# A minibinder against the kinase RsbW

The target was the serine-protein kinase RsbW from an unclassified Syntrophorhabdus.

Target sequence: MAENIHTLLSMELPAVLESLPAFSARITGCAKEAGFGERKLGAMELAVEEAIVNIVKYSSSSPDSVITATCGTDGSGAFYITIIDSGPPFDPLERDTPDTRAGIDDRPVGGLGIFFIKEMTDGVTYNREAGKNILTIKMKKQ

Starting binder: DKEESKERVKKLLEELARRYPDKYLNRKLRLVFEFFVEALARTDDPEETDFLEKEFESELDQRAEEYKARQRKRRR

Predicted starting complex, target first:
């Protein structure tokens, strides 16, 4: 059953590492106003950064690339963050097992990051629609 | 076993904090470590313990690399 999400913020910035502080500050600012405590805010910050760093690494050859982030709450007070990019299809949920034959320098970038998003948040989902990767992160208020 | 894994990851955290004395980076690294400890507490499986240790060490290194990349661009 889909949740009705009330959007609090929508922003679009270039897909570069310099955009990270703005994404982090605005998203955590919305969550702070929604009553989330410092640990949940820190976890959101880490999850957003993990997601954006991965996107920047995949779109580094495309200087026109942008990242769109939205956030909002549902009726239970849970906070949702959606991060959208137009890069090549990448479903981080497909890789459950690390490639044990790869060396440290040969490990796939970004495949390991979804594990941390899952550890730091209360849920993460991925969709590919209309040429876009859509990553949705959920945080319960608790 | 779990205590040895915690000590190894903690030493990496401390080395990165010494090498990169930036308060925002270090706050993030400490939170990553806290999630590591919580993840360890949820398992009794030695293979999962090894997996978690490798994953969280990689995450600490990745955060440090991202910080280094941003510092290089700011110097320009």
């Amino acid at each position: 059953m889909a949740e009705n999400i009330h959007t609090l913020l929508s922003m679009e910035l270039p897909a570069v590492l310099e955009s990270l502080p703005a994404f982090s500050a605005r998203i955590t600012g919305c969550a702070k106003e929604a009553g989330f405590g410092e640990r949940k805010l820190g976890a959101m910050e880490l999850a957003v950064e993990e997601a954006i760093v991965n996107i920047v690494k995949y779109s580094s050859s495309s200087p026109d690339s942008v990242i769109t982030a939205t956030c909002g709450t549902d009726g239970s007070g849970a906070f949702y963050i959606t991060i959208i990019d137009s890069g090549p299809p990448f479903d981080p949920l497909e890789r459950d097992t690390p490639d044990t034959r790869a060396g440290i320098d040969d490990r796939p970038v970004g495949g390991l990051g979804i594990f941390f998003i899952k550890e730091m948040t209360d849920g993460v989902t991925y969709n590919r629609e209309a040429g876009k990767n859509i990553l949705t992160i959920k945080m319960k208020k608790q | 076993d779990k205590e040895e894994s915690k000590e190894r990851v903690k030493k990496l955290l401390e080395e990165l904090a010494r090498r990169y004395p930036d308060k925002y980076l270090n706050r993030k690294l400490r939170l990553v470590f806290e999630f590591f400890v919580e993840a360890l507490a949820r398992t009794d499986d030695p293979e999962e313990t090894d997996f978690l240790e490798k994953e969280f060490e990689s995450e600490l290194d990745q955060r440090a690399e991202e910080y280094k990349a941003r510092q290089r661009k700011r110097r320009r």

All structures and binding outcomes described here were computational predictions, not experimental measurements.

## The binder's second and third helices

The first candidate combined E59K and R70H. Binder E59 lay against target F116, close to the like charge of target E50, while R70 rested on target L17 and P21. By the model, this candidate was less likely to bind than the starting design, which remained the baseline. K59 formed a salt bridge with E50, but H70 held no steady contact, and binder R63 lost its packing against target L46. Those losses may have outweighed the better charge pairing.

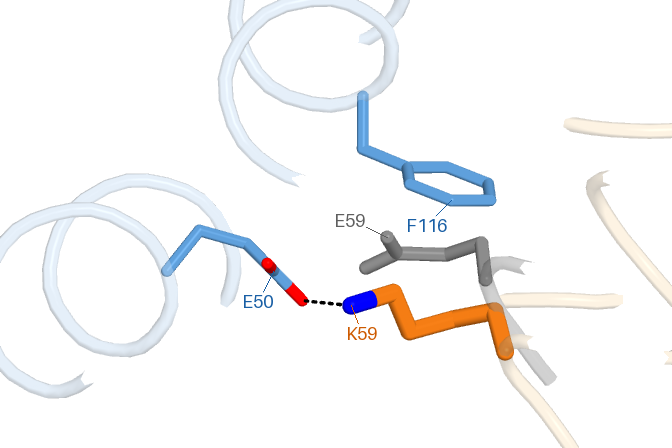
E59K beside target E50 and F116, with the old side chain gray, the new one orange and target residues blue. Throughout, dashed lines are the polar contacts of just the one model drawn; the discussion ignores those that don't recur across predictions.

E38Y and R42Y replaced the binder's salt-bridge partners for target R39 and E119. Predicted binding became far less likely, and the model could not place the binder reliably. Tyrosine is uncharged, so losing both ion pairs was a plausible cause.

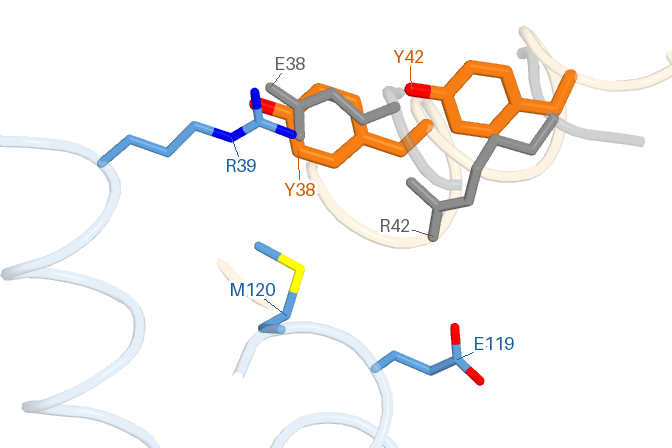
E38Y and R42Y with target R39, E119 and M120.

Next came F51L with R63Y. Binder F51 touched target F115, while R63 lay along target L46, hydrogen-bonded to its backbone and paired with E49 and E50. The model rated this candidate much less likely to bind and left its position uncertain. Tyrosine probably could not replace an arginine serving both a hydrophobic surface and an acidic patch.

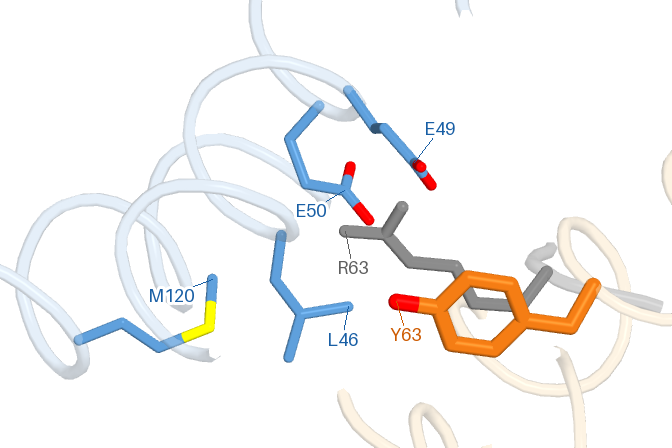
R63Y with target L46, E49, E50 and M120.

E38A removed the carboxylate facing target R39, and S58Q lengthened a residue that only grazed target L112. Binding was less likely, by the model. The binder shifted, with A38 brushing target E119, Q58 brushing target R107, and binder E55 gaining a salt bridge to R107. That apparently did not compensate for the lost pairing with R39.

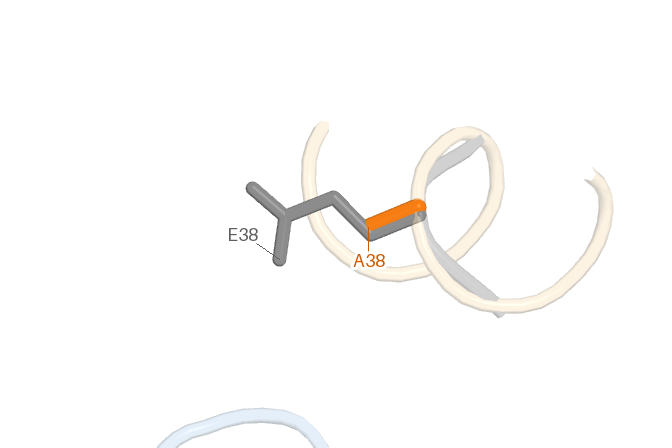
E38A, with the old binder laid onto the new pose and no target residue near enough to draw.

V32A and F51W shrank the binder's contact with target L46 and enlarged the ring against target F115. This pair was predicted to be less likely to bind, with no dependable placement. Either a gap beside L46 or crowding near F115 could have been responsible.

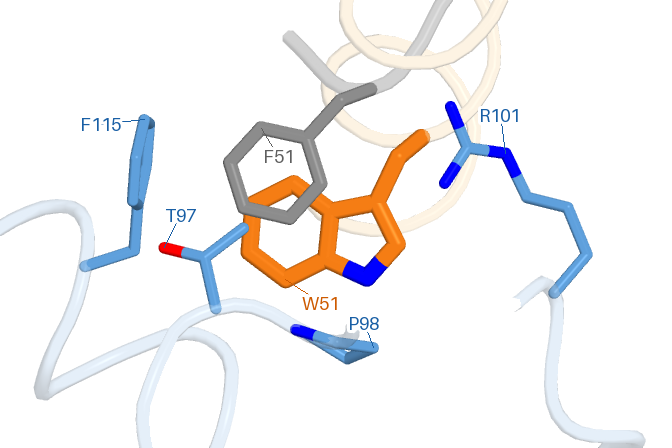
F51W with target T97, P98, R101 and F115.

## Around target L46 and E119

L31Y altered a leucine lying against target G42 and L46, while A39E altered an alanine just within reach of target E119. The model judged binding far less likely and found no convincing arrangement. Glycine lets a neighboring helix approach closely, perhaps leaving little room for tyrosine, and the new glutamate may have repelled E119.

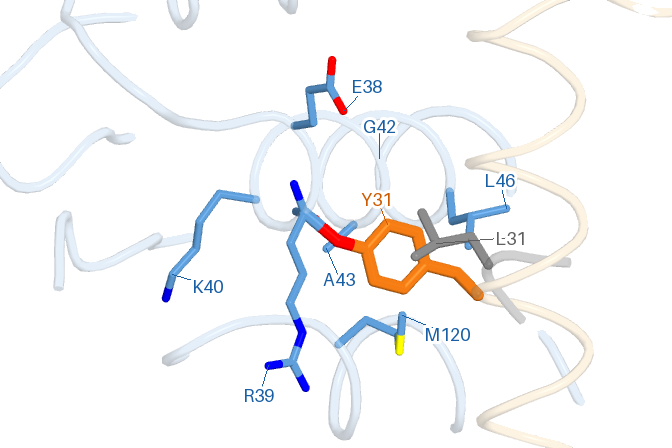
L31Y amid target R39, G42, A43 and L46.

In V32K with E38I, the old valine touched target L46 and the old glutamate paired with target R39. This candidate was also much less likely to bind, by the model, and its orientation was unresolved. A charge at a hydrophobic contact and a hydrocarbon at a charged one were both likely mismatches.

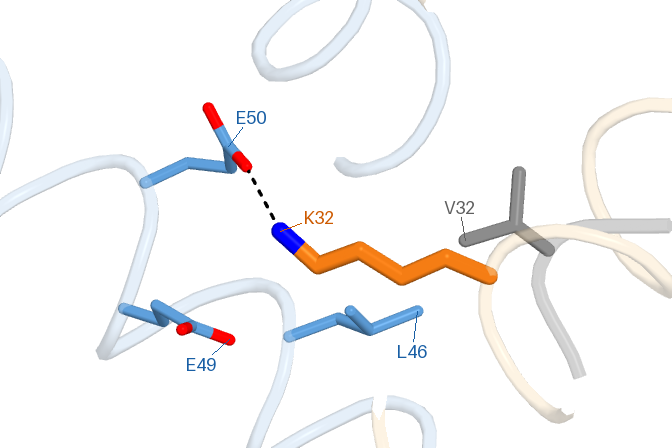
V32K with target L46, E49 and E50.

## The aromatic patch and the L17 end

Binder F56 sat against target F115 and F116, and binder E66 against target L20. With F56S and E66D, the predicted likelihood of binding fell sharply, and no trustworthy complex emerged. Both swaps shortened side chains that met hydrophobic residues, presumably sacrificing packing.

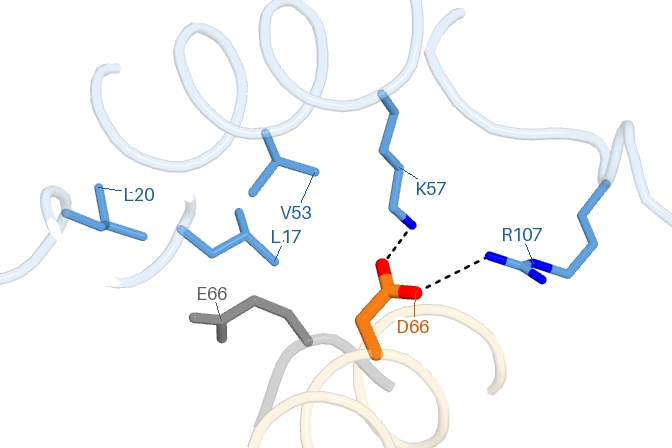
E66D with target L17, L20, V53 and K57.

A39P and R70I changed the binder's marginal contact with target E119 and its contact with target L17 and P21. The model made this candidate far less likely to bind and could not settle its position. Proline lacks the amide hydrogen that a helix needs and may have distorted the second helix, though R70I could also have contributed.

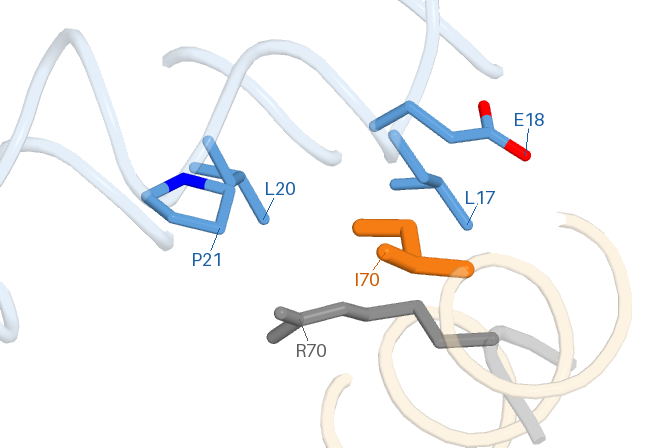
R70I near target L17, E18, L20 and P21, with the variant laid onto the earlier design's pose.

F56R put a charged group where the ring had met target F115 and F116, and E66D again shortened the residue on target L20. Binding was much less likely in the prediction, with the placement again in doubt. Arginine probably suited the aromatic patch poorly, but because this candidate shared E66D with the serine version, neither result could be pinned on position 56 alone.

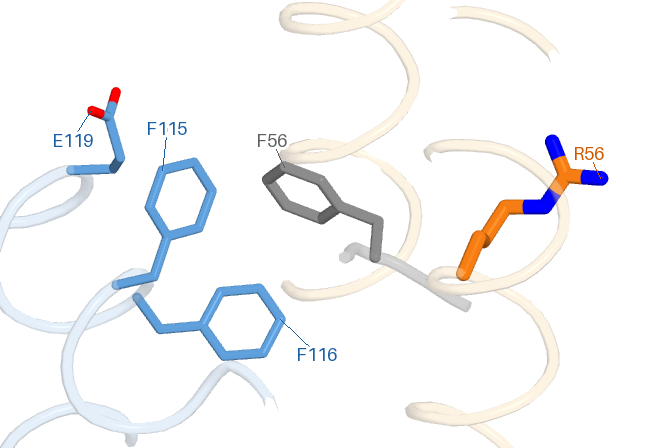
F56R with target F115, F116 and E119.

F56I and R70L put aliphatic side chains at the binder's contacts with target F115 and F116 and with target L17 and P21. The candidate was less likely to bind, by the model. L70 kept both neighbors, whereas I56 retained F116 but lost F115, suggesting that phenylalanine's breadth helped it span the patch.

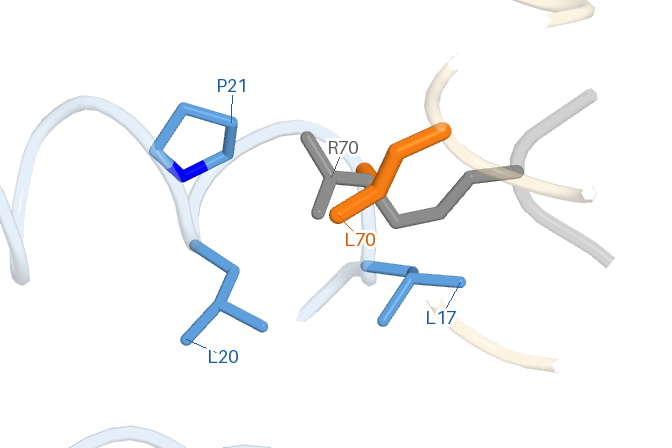
R70L with target L17, L20 and P21.

## The target's glutamates

K28Y came with K73H. Binder K28 ran along target E45, L46 and E49, forming a salt bridge with E49, and K73 lay against and paired with target E18. The model found binding far less likely and offered no reliable docking. Both swaps gave up a full positive charge beside a glutamate, which may have been costly, although their separate effects were unknown.

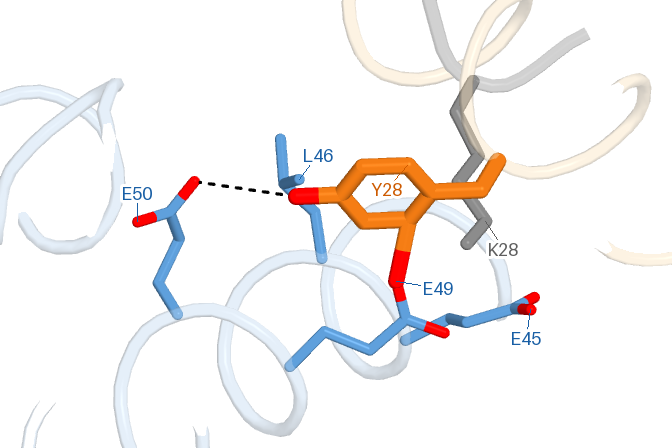
K28Y with target E45, L46, E49 and E50.

R42V removed the binder's partner for target E119, while F56L replaced the ring on target F115 and F116. Here too the candidate was much less likely to bind, by the model, and its binding mode was unclear. Valine could not form the ion pair, and leucine may have covered the aromatic patch less fully.

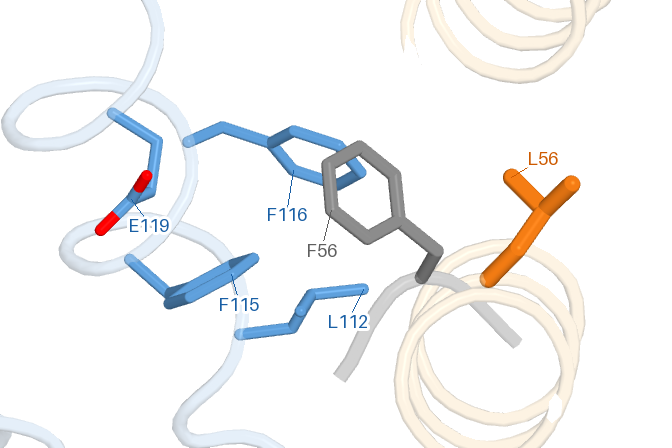
F56L with target L112, F115, F116 and E119.

## Target L17, L20 and the flanking contacts

E66L changed the glutamate resting on target L20, and A69F changed an alanine that scarcely reached target L17. By the model, this candidate was far more likely to bind, and it became the baseline. L66 lay against L20 and F69 against L17, while binder R70 left target P21 and gained a salt bridge with target E49. Better hydrophobic cover of the target's leucines was the likely explanation, though neither swap was tried alone.

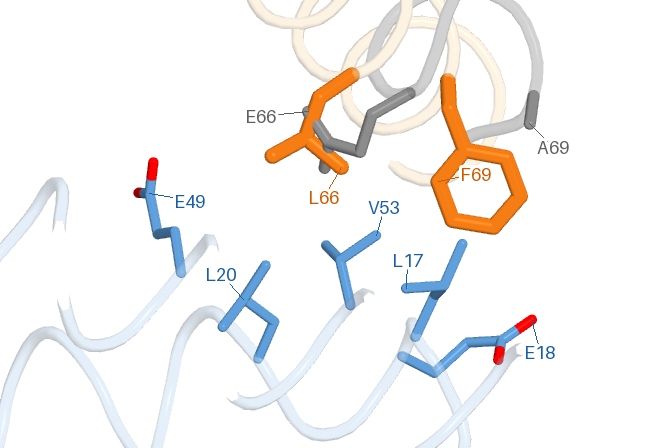
E66L and A69F with target L17, E18, L20, E49 and V53.

On that background came Y24K and F35W. Binder Y24 had no persistent target contact, whereas F35 nestled among target R39, A43, E119 and M120. The pair was predicted to be much less likely to bind and was dropped. K24 likewise made no lasting contact. W35 kept its other neighbors but lost E119, and binder V32 picked up target F116. The larger ring may have fitted poorly, but these modest changes did not fully explain so large a decline.

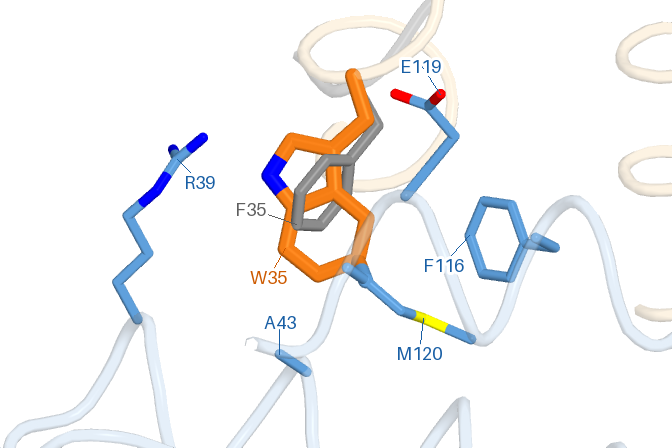
F35W with target R39, A43, F116, E119 and M120.

E55A and K73L replaced residues that, in this baseline, formed salt bridges with target R107 and E18, respectively. The model rated the candidate more likely to bind, so both swaps were carried forward. A55 lightly touched target F115 and F116, and L73 lay against E18. Exposed ion pairs often contribute little, and removing a charge beside the aromatic patch may have helped. Alanine and leucine also favor helices.

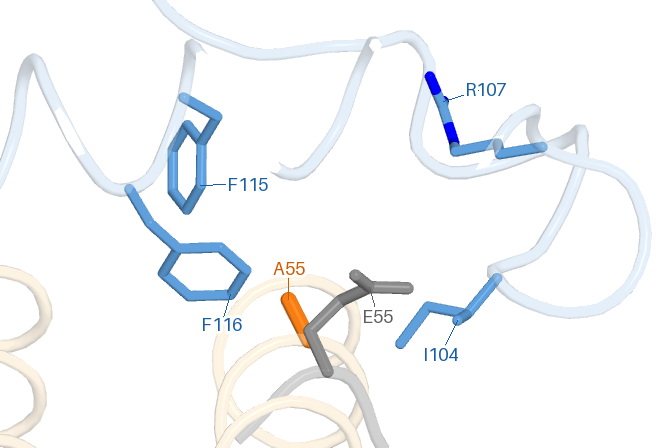
E55A with target I104, R107, F115 and F116.

## The acidic patch at E49 and E50

E38R reversed the charge facing target R39, and R63H replaced the arginine that engaged target L46, E49 and E50. Against the updated baseline, predicted binding was far less likely, and the model could not position the binder with any certainty. R38 probably repelled R39, while histidine, shorter and mostly neutral, was unlikely to maintain the salt bridges.

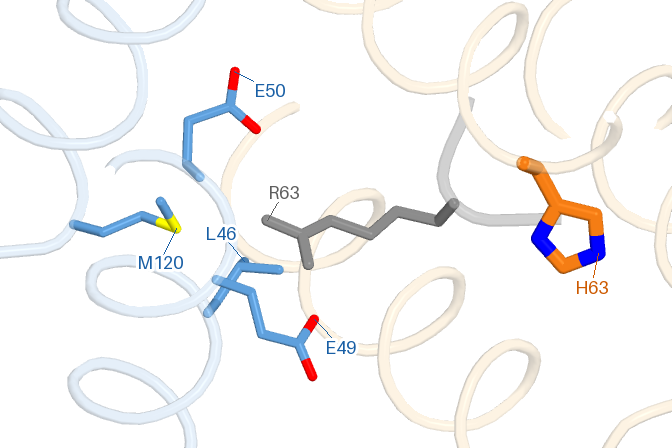
R63H with target L46, E49, E50 and M120.

R63F changed the same arginine, alongside L66H at a leucine that by then only skimmed target L20, E49 and V53. This candidate was much less likely to bind, by the model, and the baseline stood. F63 still touched target L46 but lost the backbone hydrogen bond and the salt bridges. H66 met target V53 and hydrogen-bonded to target K57, while binder F56 lost target F115. The new contacts apparently could not repay those losses.

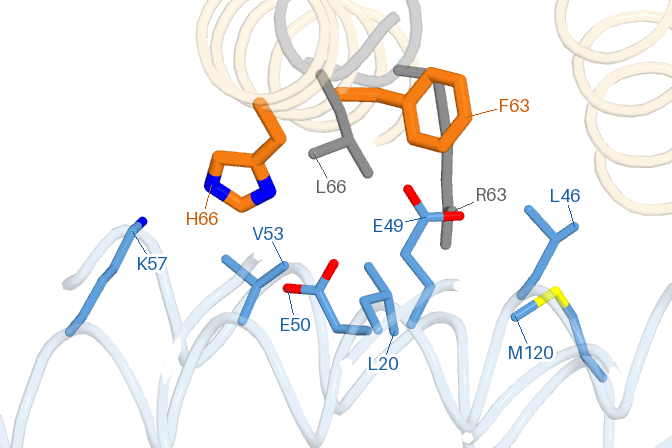
R63F and L66H with target L20, L46, E49, E50, V53 and K57.

## The interface as a whole

The best design carried E55A, E66L, A69F and K73L. It was predicted to be far more likely to bind than the start, with a confidently modelled interface.

Final binder: DKEESKERVKKLLEELARRYPDKYLNRKLRLVFEFFVEALARTDDPEETDFLEKAFESELDQRAELYKFRQRLRRR

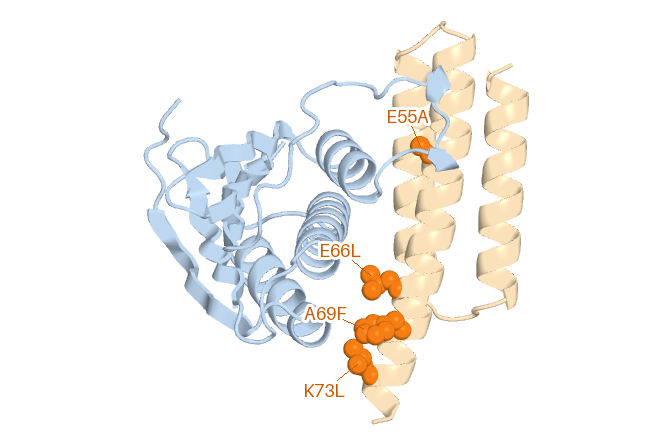
The final complex, with the target pale blue, the binder pale orange and the side chains that differ from the start as orange spheres.

Because swaps always came in pairs, preferences at single positions remained inferences. The predictions favored a hydrophobic center, with binder L31 and V32 against target L46, F35 between target A43 and M120, F51 and L52 on target F115, and F56 spanning F115 and F116. Candidates that enlarged, shrank or charged the residues tested here all ranked lower.

Around that center, the predictions favored complementary charges: binder K28 facing target E45 and E49, R63 facing E49 and E50, R70 facing E49, E34 and E38 facing R39, and R42 facing E119. Every candidate that replaced E38 or R63 lost ground. Not every salt bridge seemed necessary, however, since those at binder positions 55 and 73 were given up in a candidate that improved.

The gains came with nonpolar side chains along the third helix: alanine at 55, leucine at 66 and 73, and phenylalanine at 69 reaching target L17. The predictions argued against trading the central ion pairs for rings, putting proline in the second helix, or shortening binder F56 on the target's aromatic patch and the side chain facing target L20.